# Interface changes in a nanobody designed against Gem-associated protein 7

The target was Gem-associated protein 7 from Caenorhabditis.

Target sequence: MSSSNEQEEQNRRAVLRARYLSFLQKAANKPATVEMCEKTKVTATIKAFQLSSDHVIVENLSTPIGVLDRAVLRSSDIVKINLENNNS

Starting nanobody, numbered sequentially along the chain: QVQLQESGGGLVQAGGSLRLSCAASGSSISNYNVGWYRQAPGKEREFVAAIRSSGGTRYRDSVKGRFTISRDNAKNTVYLQMNSLKPEDTAVYYCAAHDVRSPFFRFYWGQGTQVTVSS

Predicted complex (target, then binder):
């Protein structure tokens, strides 16, 4: 159990977080399909990411039971995010 | 936090009727949009019907005219009246609720109730 092993894990987590933040910056103001926990699929426009809480601010959240003009998603409830143009 | 419990499922002949109940506890259902969903074996969970806290309703096309969703806030319960049942209506039926007051989007799900329609 060495400090270099913990440093390698810390570096790996930092890389993954940086990739997630970079993705969210590129996804800003684009329509997205968001798969939530328990197979709940929604569509929304991603507006902001709050670093301290890992909250994702969205607009025009379209759900199976209605549309919300503005909503907050918890990152822990998100399974994956697909952007509208991932095929082009 | 709202807790949901479905009831009223069972075995019924084609052409028959069932009334499902979604009883809420821990919070007033009047503050929630509520929907019914169903899942048949080997298929994805699909939308059936929804009722907004304001009373507006929405239905899957295949159940329009046969199913009616309703709300009784005094009993803290949402109902799904299912008429003219068909074998393809066989599934586990789930109710789900979303708190319209919260800025945080999350569904709260019940445990489900089995509906089986025999020919």
């Amino acid at each position: 159990m060495s400090s270099s092993n913990e440093q390698e894990e810390q570096n790996r987590r930092a890389v993954l977080r940086a990739r997630y933040l970079s993705f969210l910056q590129k996804a800003a103001n684009k329509p997205a399909t968001v798969e939530m926990c328990e197979k709940t699929k929604v569509t929304a426009t991603i507006k902001a990411f709050q670093l301290s809480s890992d909250h994702v601010i969205v607009e025009n959240l379209s759900t199976p039971i209605g549309v919300l003009d503005r909503a907050v998603l918890r990152s822990s409830d998100i399974v994956k995010i697909n952007l509208e143009n991932n095929n082009s | 936090q709202v807790q949901l419990q479905e009831s009223g499922g069972g075995l019924v002949q084609a052409g028959g009727s069932l009334r499902l109940s979604c009883a809420a506890s821990g919070s007033s259902i009047s503050n929630y949009n509520v929907g019914w969903y169903r899942q048949a074996p080997g298929k994805e969970r699909e939308f059936v019907a929804a009722i907004r806290s304001s009373g507006g309703t929405r239905y899957r096309d295949s159940v329009k005219g046969r199913f009616t969703i309703s709300r009784d806030n005094a009993k803290n319960t949402v109902y799904l009246q299912m008429n003219s049942l068909k074998p393809e209506d066989t599934a586990v039926y789930y109710c789900a609720a979303h708190d319209v007051r919260s800025p945080f989007f999350r569904f709260y799900w019940g445990q489900g109730t089995q509906v089986t329609v025999s020919s």

All structures and effects on binding described here were inferred by computation, and none was measured.

## 1. F to I at position 105

Changing F to I at position 105, in the binder's CDR3, gave a poorer predicted binder than the starting design, which remained the incumbent. A branched aliphatic side chain replaced an aromatic ring, but neither design could be placed reliably on the target, so no contacts explained the difference.

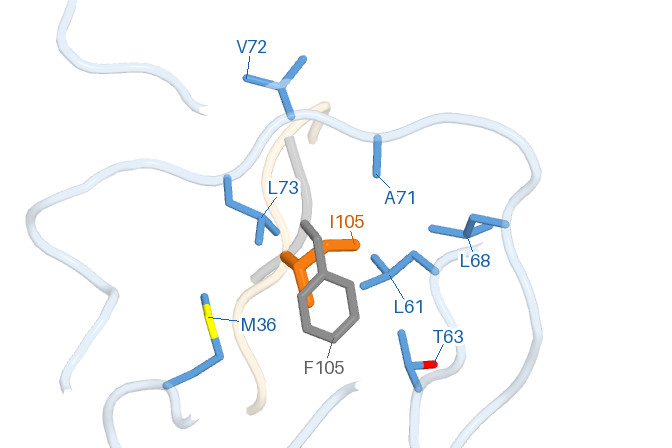
F to I at position 105, with the old side chain in gray, the new one in orange and target residues, including L61, L68 and L73, in blue. Here and below, any dashes link polar atoms that lie close in one sampled model; the text counts only contacts that most of the models share.

## 2. F to Q at position 105

The change from F to Q at position 105 was predicted to be deleterious and was not kept. Glutamine offered a polar amide in place of the hydrophobic ring. Both poses were again too uncertain for a structural explanation.

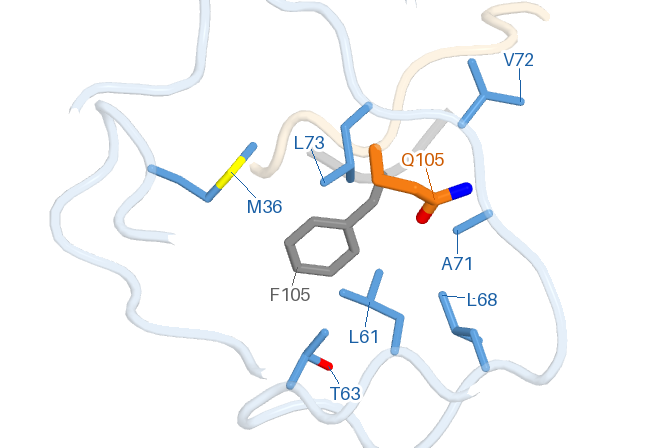
F to Q at position 105, shown with target residues including M36, L61 and L73.

## 3. R to G at position 101

With R to G at position 101, in CDR3, computed binding went up sharply, and this variant became the incumbent. The binder now had a credible pose, although its G101 made no consistent contact with the target. The benefit was therefore probably indirect: removing a long, charged side chain may have relieved an obstruction, or glycine may have allowed a backbone turn that brought the rest of the loop into place.

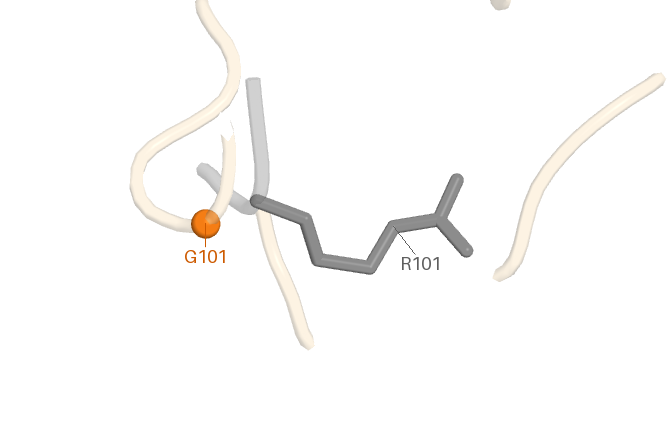
R to G at position 101, with no target residue near enough to be drawn.

## 4. F to S at position 105

The variant with F to S at position 105 was far inferior by the score and was discarded. In the incumbent, binder F105 lay against target V42, L61, T63, L68 and L73, while its backbone hydrogen-bonded to that of target V72. With serine, no reliable pose was found. A small polar side chain presumably could not cover this largely hydrophobic patch on the target's strands.

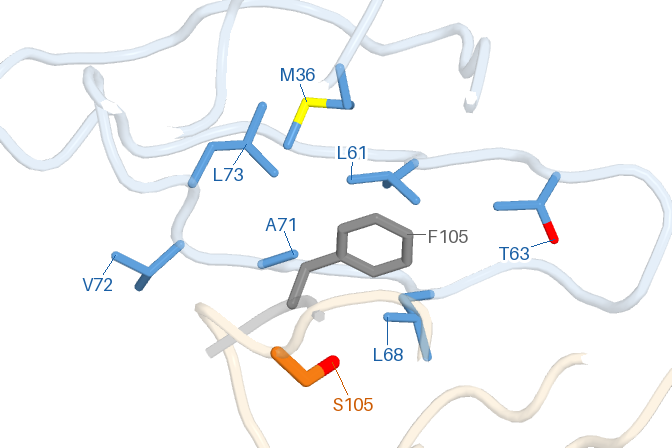
F to S at position 105, overlaid on the earlier design's pose, with target residues including L61, T63, L68 and L73.

## 5. R to Q at position 52

Computed binding went down with R to Q at position 52, in CDR2, so arginine was retained. Binder R52 had only grazed target I65 and G66, whereas Q52 formed a hydrogen bond to the backbone of I65. Elsewhere, binder H98 lost its hydrogen bond to target T63, and binder V100 lost contact with target L68. The local gain may have been outweighed by a less favorable seating of CDR3.

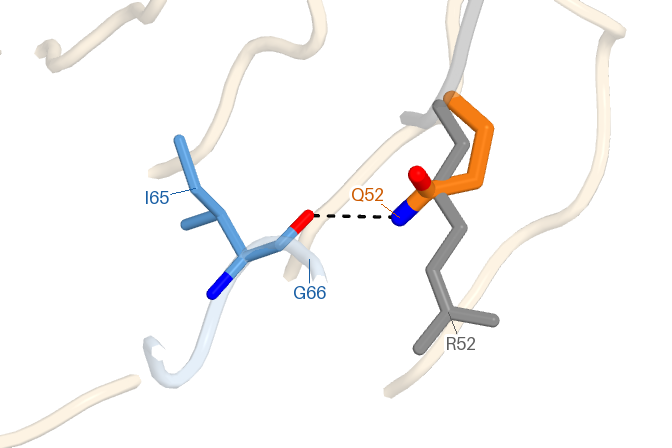
R to Q at position 52 beside target I65 and G66.

## 6. A to L at position 50

A to L at position 50, in CDR2, was predicted to be strongly deleterious, and the incumbent stood. The methyl group of binder A50 had rested on I65 in a target loop, and the leucine variant could not be positioned with confidence. Although leucine suits isoleucine chemically, its bulk probably took up the space that the target side chain needed.

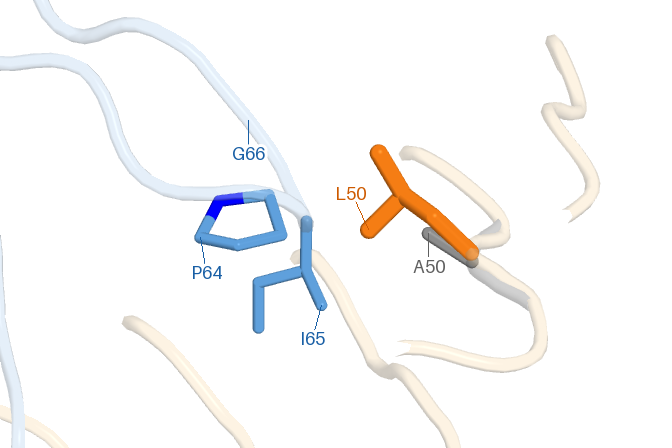
A to L at position 50, overlaid on the earlier design's pose, with target P64, I65 and G66.

## 7. D to S at position 99

The change from D to S at position 99, in CDR3, was predicted to be neutral and was not adopted. Both residues made only marginal contact with target L68, although binder H98 gained packing against target T63. The negative charge at this position appeared to contribute little.

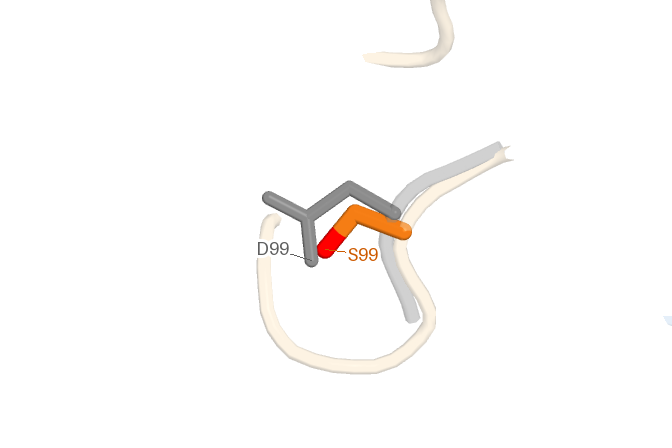
D to S at position 99, with no target residue within drawing distance.

## 8. F to Y at position 104

F to Y at position 104, in CDR3, left computed binding essentially unchanged, and the incumbent was kept. Either ring lay against target H55, V72 and R74. The added hydroxyl seemed to be accommodated without offering a clear advantage in this background.

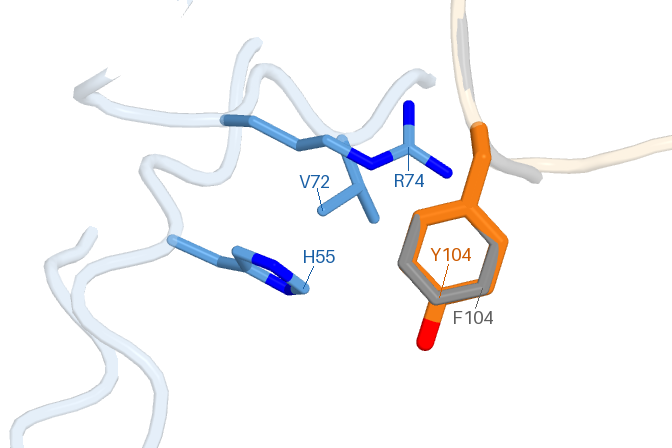
F to Y at position 104 with target H55, V72 and R74.

## 9. F to I at position 105

Made in the incumbent carrying G101, F to I at position 105 produced a much poorer predicted binder and was rejected. Binder F105 had spanned target V42, L61, T63, L68 and L73 and shared a backbone hydrogen bond with target V72, whereas the variant had no dependable pose. Hydrophobicity alone was apparently insufficient, suggesting that the reach or flat shape of the ring mattered.

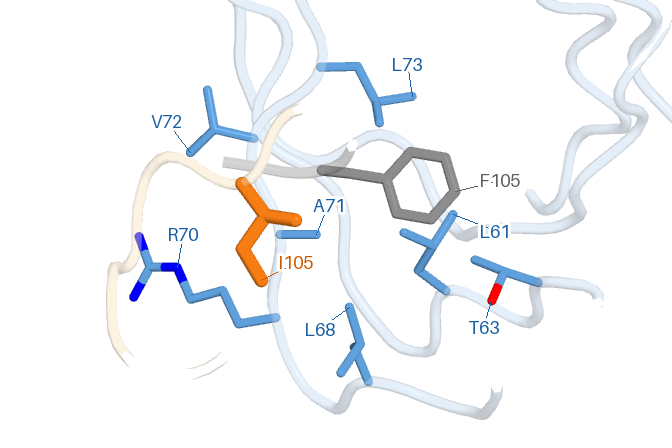
F to I at position 105 among target residues including L61, L68, A71 and L73.

## 10. P to E at position 103

The variant with P to E at position 103, in CDR3, was about level with the incumbent by the score, and proline stayed. Both residues formed a backbone hydrogen bond with the backbone of target V72, and glutamate also packed against that residue. A contact made through the main chain could explain why such different side chains were tolerated.

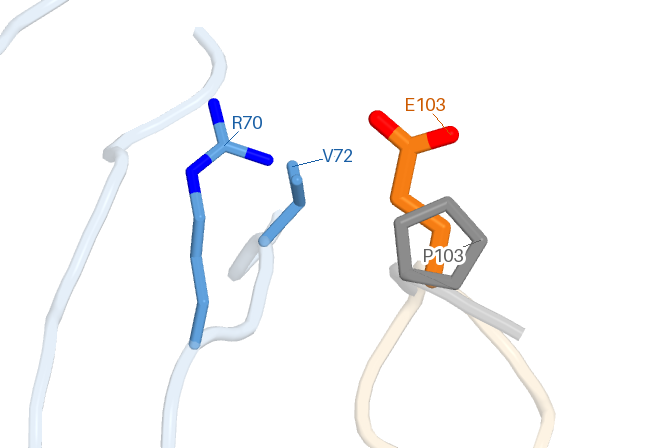
P to E at position 103 near target R70 and V72.

## 11. H to M at position 98

H to M at position 98, in CDR3, was predicted to be beneficial and joined G101 in the incumbent. Binder H98 had hydrogen-bonded to target T63 and touched I65 and L68. M98 gave up that bond and lay along target I65, G66 and L68, where a flexible, nonpolar side chain plausibly fitted better than a polar ring.

Adjustments elsewhere may also have contributed. Binder N33 exchanged its packing against target I65 for a hydrogen bond to that residue's backbone, and binder F105 gained contact with target T40.

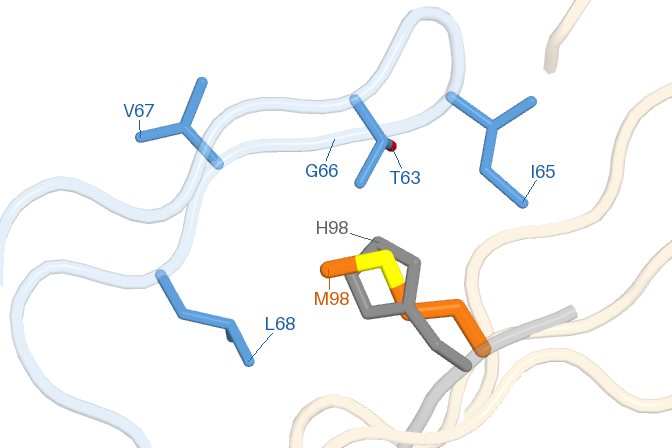
H to M at position 98 with target T63, I65, G66, V67 and L68.

## 12. G to S at position 56

Computed binding held about steady after G to S at position 56, in CDR2, and the change was not carried forward. Neither residue engaged the target consistently. Binder V100 lost its contact with target L68 at no evident cost, which suggested that this contact was of minor importance.

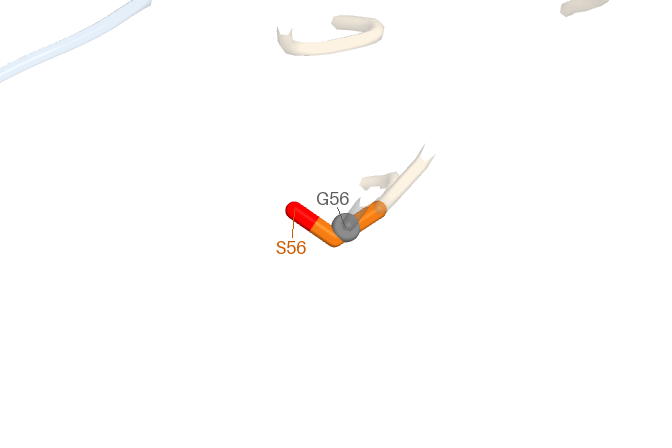
G to S at position 56, with no target residue close enough to appear.

## 13. F to R at position 104

F to R at position 104 made the design inferior by the score, so the incumbent remained. Binder F104 had contacted target H55, V72 and R74. Arginine kept only the packing against H55 and placed its positive charge near target R74, while binder V100 lost contact with target L68. Charge repulsion and the loss of aromatic packing were both plausible causes.

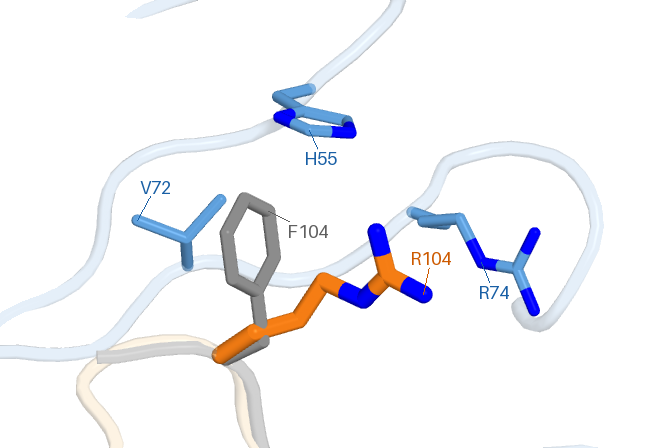
F to R at position 104 alongside target H55, V72 and R74.

## 14. F to E at position 105

With F to E at position 105, computed binding went down steeply, and the variant was dropped. In this incumbent, binder F105 touched target M36, T40, V42, L61, T63, L68 and L73 and maintained its backbone bond with V72. The glutamate variant yielded no trustworthy pose, probably because a carboxylate would be costly to bury in such nonpolar surroundings and could not replace the ring's packing.

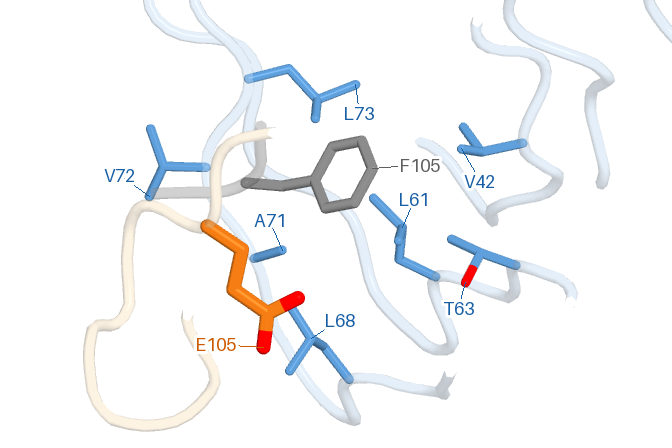
F to E at position 105, overlaid on the earlier design's pose, with target residues including V42, L61, L68 and L73.

## 15. F to I at position 105

In the incumbent carrying M98 and G101, F to I at position 105 was predicted to be highly deleterious, and phenylalanine was retained. This time the variant could be placed. Binder I105 preserved the backbone bond with target V72 and touched L61, L68, A71 and L73, but lacked the ring's contacts with target M36, T40, V42 and T63.

Binder M98 also lost contact with target L68. New packing of binder N33 against target I65, and of binder F107 against target V42, did not compensate. Isoleucine appeared to fill only part of the site.

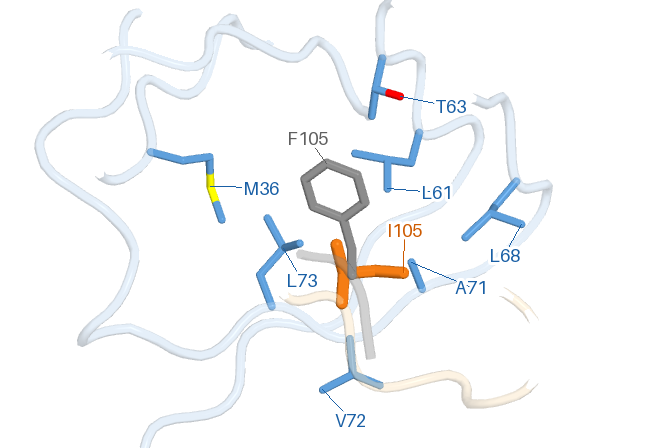
F to I at position 105 with target residues including M36, L61, A71 and L73.

## 16. F to Y at position 104

F to Y at position 104, now made alongside M98, gave a better predicted binder, which became the incumbent. Binder Y104 stayed against target H55 and V72 but no longer packed against R74 as phenylalanine had. Binder M98 gained contact with target T63, and binder F105 lost contact with target L68.

No hydrogen bond was identified for the new hydroxyl, and the contacts did not clearly explain the gain. Because the same change had been neutral with binder H98, its benefit may have depended on the methionine.

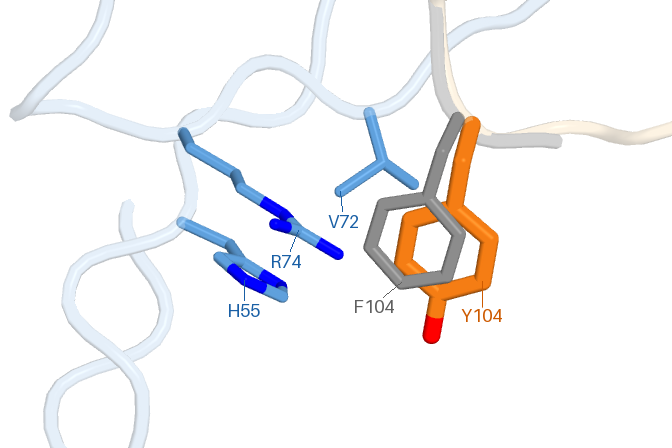
F to Y at position 104 next to target H55, V72 and R74.

## 17. R to D at position 58

The change from R to D at position 58, in CDR2, was inferior by the score and was set aside. Binder R58 had hydrogen-bonded to the backbone of target P64, whereas the shorter aspartate made no stable contact. Binder M98 also lost target T63, while binder F105 regained target L68. Proline's backbone offers only a carbonyl acceptor, so the lack of a long hydrogen-bond donor was a likely cause.

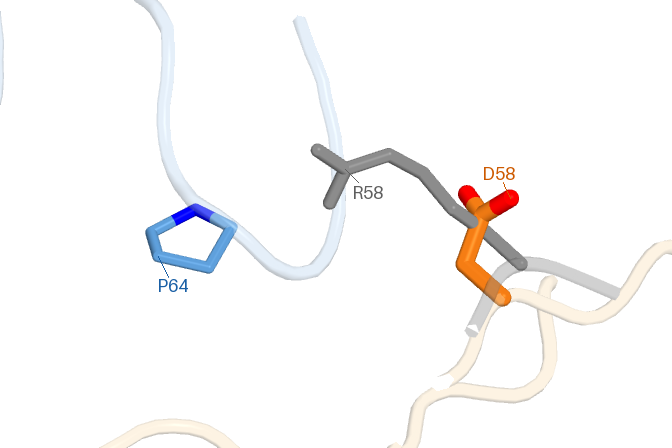
R to D at position 58 with target P64.

## 18. R to V at position 58

Computed binding went down with R to V at position 58, leaving the incumbent in place. Valine lost the bond to target P64 and made no lasting contact of its own, and binder M98 and F105 changed contacts as they had with aspartate. Since acidic and nonpolar replacements behaved alike, the loss of arginine explained the results better than the introduction of negative charge.

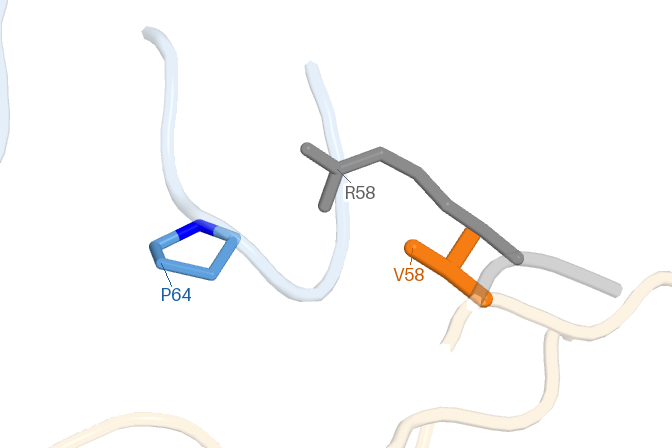
R to V at position 58 near target P64.

## 19. N to M at position 33

N to M at position 33, in CDR1, gave a far poorer predicted binder and was not kept. Binder N33 had hydrogen-bonded to the backbone of target I65, whereas M33 packed against that residue. Binder F47 lost contact with target P64 and I65, and binder A50 lost I65.

New hydrogen bonds from binder Y37 and R58 to the backbones of target P64 and I65, respectively, did not offset this, nor did renewed contact between binder F105 and target L68. The longer side chain may have displaced the target loop from its seat on the nanobody.

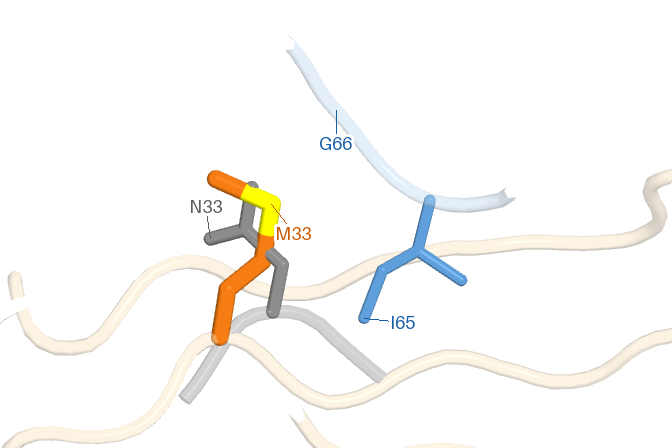
N to M at position 33 with target I65 and G66.

## The final design and what the predictions favor

The best design was variant 16, which combined R to G at position 101, H to M at position 98 and F to Y at position 104. It was far superior to the starting design by the score, and its interface was predicted with moderate confidence.

Final sequence: QVQLQESGGGLVQAGGSLRLSCAASGSSISNYNVGWYRQAPGKEREFVAAIRSSGGTRYRDSVKGRFTISRDNAKNTVYLQMNSLKPEDTAVYYCAAMDVGSPYFRFYWGQGTQVTVSS

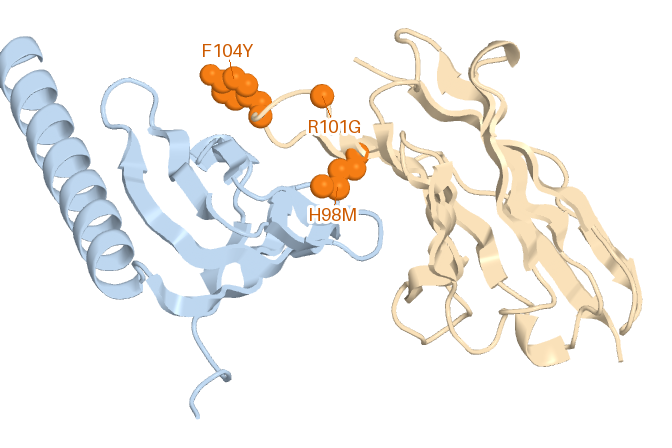
The whole final complex, with the target in pale blue, the binder in pale orange and side chains that differ from the start as orange spheres.

On the target's strands, the predictions favored phenylalanine at binder position 105, covering target M36, T40, V42, L61, T63 and L73. Backbone hydrogen bonds joined binder positions 103 and 105 to target V72. An aromatic residue suited binder position 104, against target H55 and V72, with tyrosine preferred once position 98 was methionine. That flexible, nonpolar side chain lay along target T63 and I65 to L68, while glycine at binder position 101 seemed to help CDR3 settle.

Around target P64 and I65, the predictions favored a small residue at binder position 50 and side chains able to hydrogen-bond to the target backbone, namely asparagine at 33 and arginine at 58. Binder Y37, F47 and F107 also packed against this loop, although they were never varied. Arginine was preferred to glutamine at binder position 52, while positions 56, 99 and 103 tolerated the one change tried at each.

The predictions disfavored replacing the ring at binder position 105 with an aliphatic, polar or acidic side chain, placing a positive charge at 104 beside target R74, shortening the side chain at 58, or crowding target I65 with larger hydrophobic residues at 33 or 50.